The target is a PadR family transcriptional regulator from Streptomyces.

Target sequence: MAAPKSPKSPKLNLISLALLELLDEEDMHPYEMQQRLRDRGRDRLVKLTAGSLYHSVERLEKLGLITAVETNRQGRLPERTVYAITADGRAAFTDRLREMVATPDREYPAFPLALAFLHSLERDEAIERLTWRSTMLEAEIAAEEAVAGRLTEQGTEPLYFLDLTWQIAAHRSQLEWIQKTIQQLSTNSLTWPAPASARRAAAPGEDGDDR

Starting minibinder: MSYFNGKLTISELMAEAEKEAVKFFFSRVKRKFPDDKDELDEEAEEILSSDSPFDRMKAFVRSVFKR

All structures and binding effects described here are computed predictions, not laboratory measurements.

## Mutant 1

Binder Thr9 touches target Asp39, Val61 meets target Trp132 and Met136, and Phe65 meets target Arg129 and Trp132. Would you expect T9Y/V61W/F65Y to loosen the binder's hold?

Prediction: No, the hold is about unchanged, and the starting design remains the parent sequence. Tyr65 hydrogen-bonds to target Glu128, but binder Leu8 loses its backbone hydrogen bond to target Gln154, and Trp61 finds no new partners. Gains and losses may cancel.

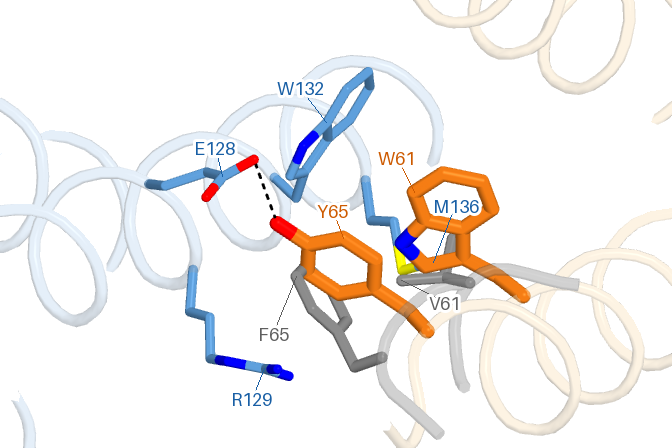
F65Y and V61W near target Glu128, Arg129, Trp132 and Met136, with old side chains gray, new ones orange and target residues blue. The close-ups each come from a single predicted structure, whose polar contacts are dashed; the text counts only contacts that most of the models share.

## Mutant 2

Ala17, in binder helix 1, rests against target Ala143. Evaluate A17V: better binder, worse binder, or equivalent?

Prediction: Worse binder, so Ala17 stays. Valine reaches target Ala146 too, but binder Phe54 loses target Ala143. The branched side chain may crowd a close fit between helices.

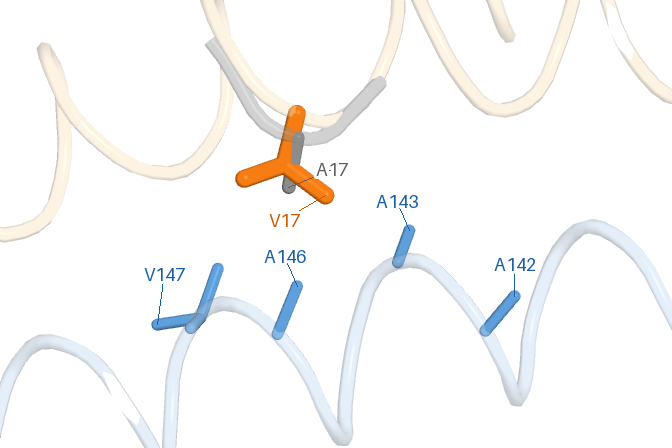
A17V near target Ala142, Ala143, Ala146 and Val147.

## Mutant 3

Binder loop residue Lys7 lies against target Gln154. Does K7D leave binding better or worse than in the parent sequence?

Prediction: Neither; binding looks about equal, and Lys7 stays. Aspartate only grazes Gln154, suggesting that neither this contact nor the charge matters much.

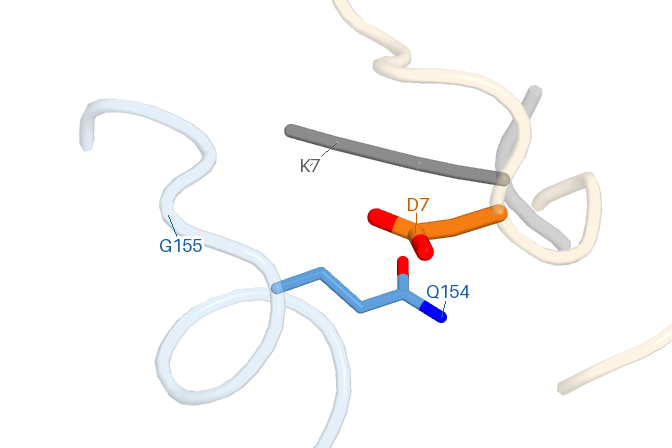
K7D near target Gln154 and Gly155.

## Mutant 4

Met14, in binder helix 1, touches target Arg44 and Val147. Would you expect M14Y to destabilise the complex?

Prediction: No, the complex is likely stabilised, and M14Y enters the parent sequence. Tyrosine keeps both partners, and binder Phe60 gains contact with target Trp132. The ring probably offers Arg44 and Val147 a broader, stiffer surface.

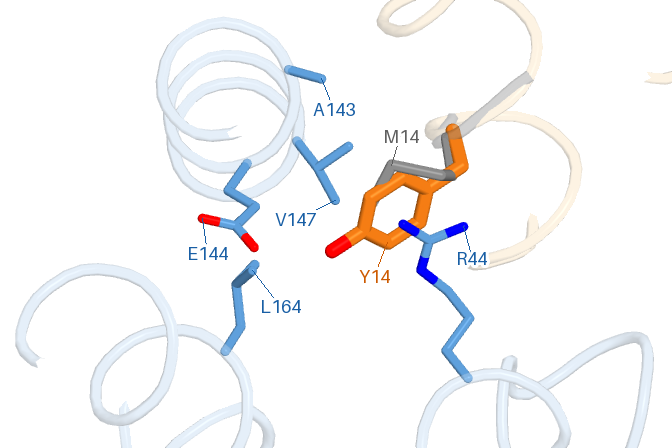
M14Y near target Arg44, Val147 and Leu164.

## Mutant 5

In binder helix 1, Ser11 shares a backbone hydrogen bond with target Asp39, Tyr14 meets target Arg44 and Val147, and Phe25 covers target Trp132, Thr135 and Met136. Would you expect S11D/Y14Q/F25S to loosen the hold?

Prediction: Yes, it loosens greatly, and the mutant is dropped. No reliable bound arrangement emerges. Removing two rings and placing an acid near Asp39 could each contribute.

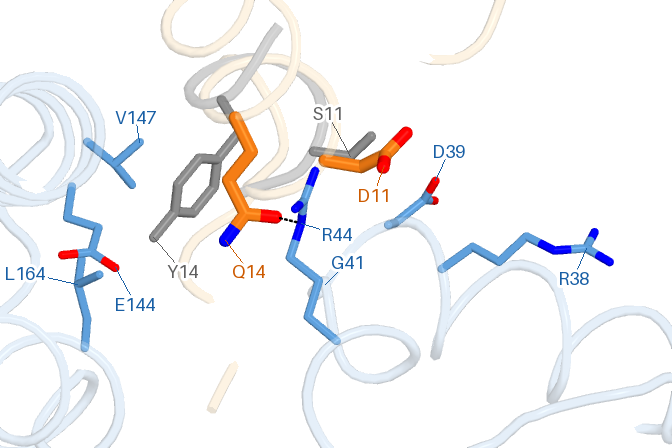
Y14Q and S11D with target Asp39, Arg44 and Val147.

## Mutant 6

Binder Leu13 nestles against target Val147, Arg150 and Leu151, while neighbouring Tyr14 meets target Arg44 and Val147. Evaluate L13K/Y14V: better binder, worse binder, or equivalent?

Prediction: Much worse binder; the parent sequence stands. Lys13 hydrogen-bonds to target Arg150 and Gln154 but loses Val147, while Val14 keeps both partners. A positive charge beside Arg150, less surface at position 14, or both may outweigh the new bonds.

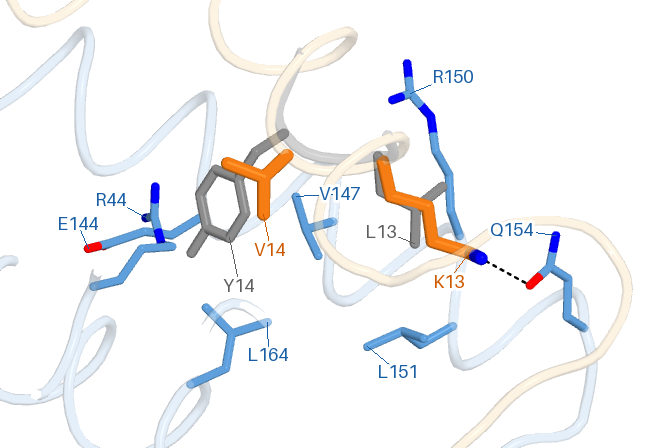
L13K/Y14V near target Arg44, Val147, Arg150, Leu151 and Gln154.

## Mutant 7

Phe60, in binder helix 3, touches target Trp132. Can you tell whether F60I binds better or worse than the parent sequence?

Prediction: Worse, so Phe60 stays. Isoleucine makes no lasting target contact. The ring may help by touching Trp132 or by supporting the binder's own fold.

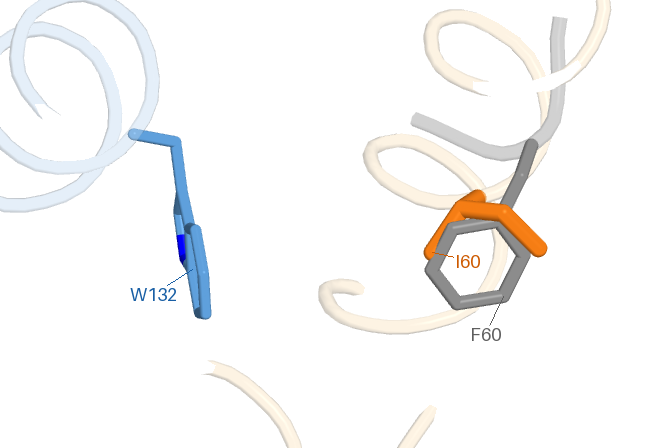
F60I near target Trp132.

## Mutant 8

Met57, in binder helix 3, only brushes target Ala139. Would you expect M57Q to destabilise the complex?

Prediction: Yes, the complex is likely destabilised, and Met57 stays. Glutamine brushes target Met136 and Ala139, so contacts do not explain the loss. A polar amide may suit these nonpolar surroundings poorly.

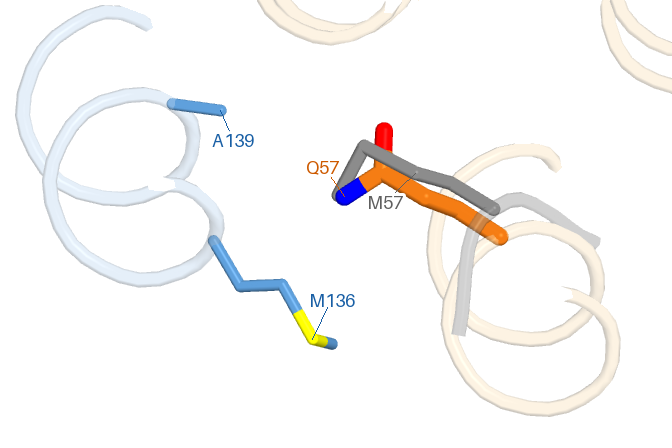
M57Q near target Met136 and Ala139.

## Mutant 9

Ala21, in binder helix 1, meets target Ala139 and Ala143; Phe65, in helix 3, meets target Arg129 and Trp132. Would you expect A21G/F65L to loosen the hold?

Prediction: No, it tightens, and both mutations join the parent sequence. Leu65 keeps both partners, adds target Glu128 and forms a backbone hydrogen bond with Arg129. Gly21 only skims Ala139, and binder Phe60 leaves Trp132, so that contact seems dispensable. Leucine may seat the helix end better, though neither mutation is tested alone.

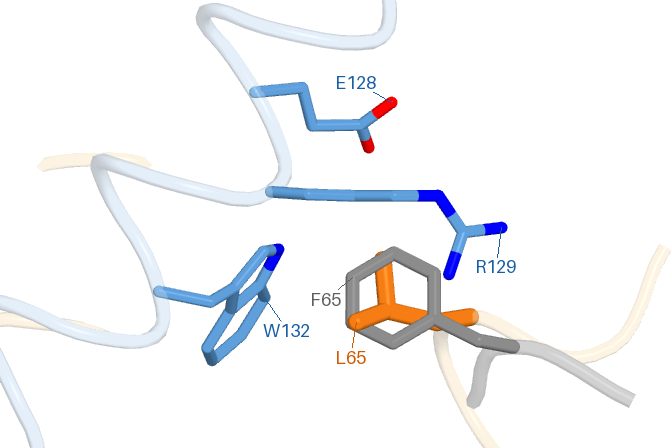
F65L near target Glu128, Arg129 and Trp132.

## Mutant 10

Binder loop residue Phe4 has no persistent target contact in the parent sequence. Evaluate F4V: better binder, worse binder, or equivalent?

Prediction: Equivalent, and Phe4 stays. Valine finds no partner either, which probably explains the tie.

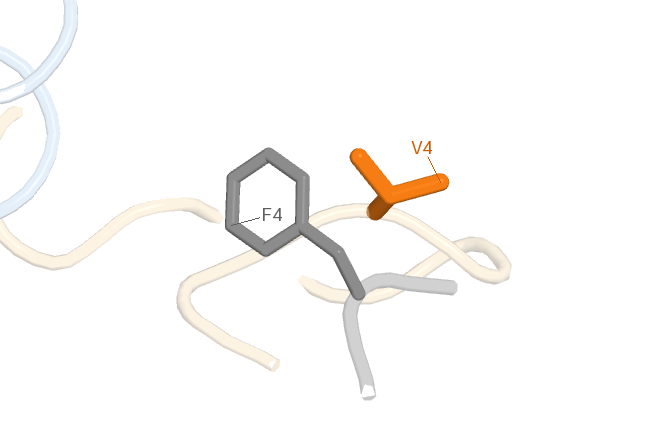
F4V, with the old binder overlaid on the new pose and no target residue close enough to draw.

## Mutant 11

Binder loop residue Ser2 has no regular target partner. In helix 1, Ile10 shares a backbone hydrogen bond with target Asp39 and touches Arg40, Gly41 and Leu151, while binder Lys32 grazes target Thr131. Does S2K/I10M/K32R leave binding better or worse?

Prediction: Better, making this the parent sequence. Lys2 reaches target Tyr160, Arg32 settles against Thr131, and Met10 keeps every partner except Gly41. Binder Met1 and Tyr3 gain hydrogen bonds to target Glu157 and Glu25, respectively. A better anchored N-terminal loop may explain the gain, but no single mutation can be credited.

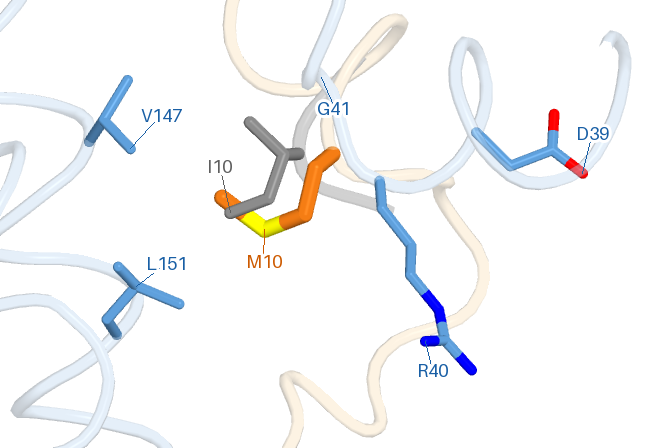
I10M near target Asp39, Arg40, Gly41 and Leu151.

## Mutant 12

Binder Met1 lies along target loop residues Gly155 and Thr156 and shares a backbone hydrogen bond with Glu157. Would you expect M1G to destabilise the complex?

Prediction: No, stability likely stays the same, and Met1 is kept. Glycine loses those contacts and merely brushes target Glu25, while binder Leu13 regains target Leu151. Either this compensates or the terminal contacts contribute little.

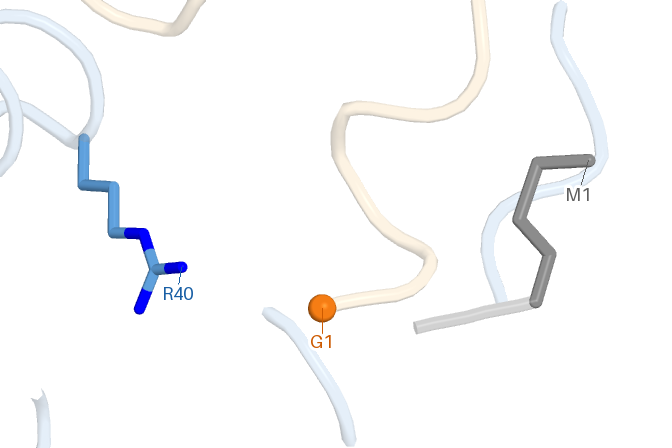
M1G near target Arg40, with the old binder overlaid on the new pose.

## Mutant 13

In binder helix 1, Phe25 covers target Trp132, Thr135 and Met136, and Arg32 touches target Thr131. Would you expect F25W/R32M to loosen the hold?

Prediction: Yes, it loosens sharply; the parent sequence stands. Trp25 hydrogen-bonds to Thr135 but trades Met136 for target Ala139, while Met32 touches both threonines. The larger ring may fit poorly, although losing arginine's charge could also matter.

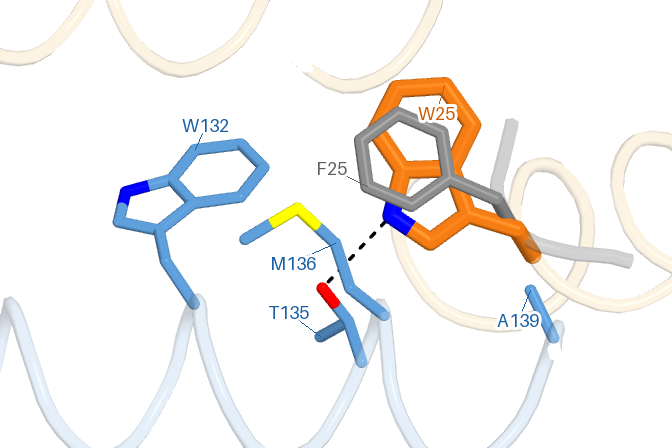
F25W near target Trp132, Thr135, Met136 and Ala139.

## Mutant 14

Lys58, in binder helix 3, makes glancing contact with target Met136. Evaluate K58Y: better binder, worse binder, or equivalent?

Prediction: Equivalent, so Lys58 stays. Tyrosine lies against Met136 and hydrogen-bonds to target Glu140. These gains may only offset losing a positive charge near that acid.

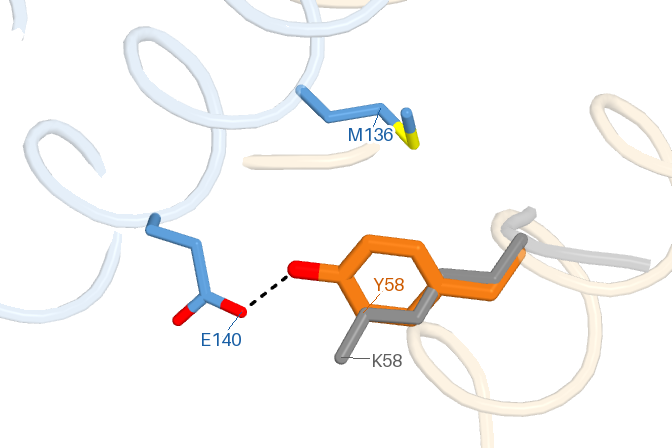
K58Y near target Met136 and Glu140.

## Mutant 15

Binder Met1 engages target Gly155, Thr156 and Glu157, and Val61, in binder helix 3, meets target Trp132 and Met136. Does M1Q/V61Y bind better or worse than the parent sequence?

Prediction: Far worse, and the mutant is dropped. Gln1 has no lasting target contact, binder Tyr3 and Phe4 lose contacts, and Tyr61 keeps both partners. The cause is unclear: M1G shed similar loop contacts harmlessly, and bulky Trp61 was tolerated in mutant 1. Tyrosine may fit poorly in this newer background, or the mutations may act together.

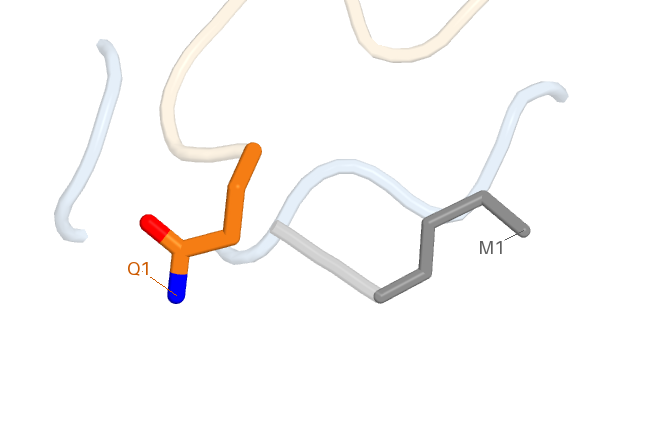
M1Q, with the old binder overlaid on the new pose and no target residue close enough to draw.

## The resulting design

Mutant 11 is the best overall, carrying S2K/I10M/M14Y/A21G/K32R/F65L, and is predicted to bind far better than the starting design.

Final sequence: MKYFNGKLTMSELYAEAEKEGVKFFFSRVKRRFPDDKDELDEEAEEILSSDSPFDRMKAFVRSVLKR

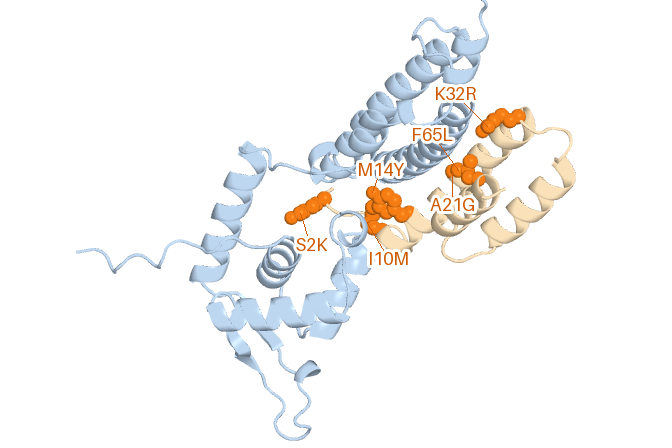
The final complex, with the target pale blue, the binder pale orange and side chains that differ from the start as orange spheres.

The predictions favor a largely nonpolar binder face. Phe25, Val29, Phe33, Val61, Val64 and Leu65 gather around target Trp132, while binder Met10, Leu13 and Tyr14 cover the patch around target Val147 and Leu151. Polar anchors join the backbone of binder Met10 to target Asp39, binder Glu16 to target Arg150, and binder Arg28 to target Glu138.

Single mutations give the clearest preferences: tyrosine at binder position 14, small alanine at 17, methionine at 57 and phenylalanine at 60. Positions 1, 4, 7 and 58 tolerate the single changes tried. Less certainly, combined mutations argue against a charge at 13, a smaller side chain at 14, or serine or tryptophan at 25. Overall, the predictions favor keeping snug nonpolar packing over trading it for extra hydrogen bonds.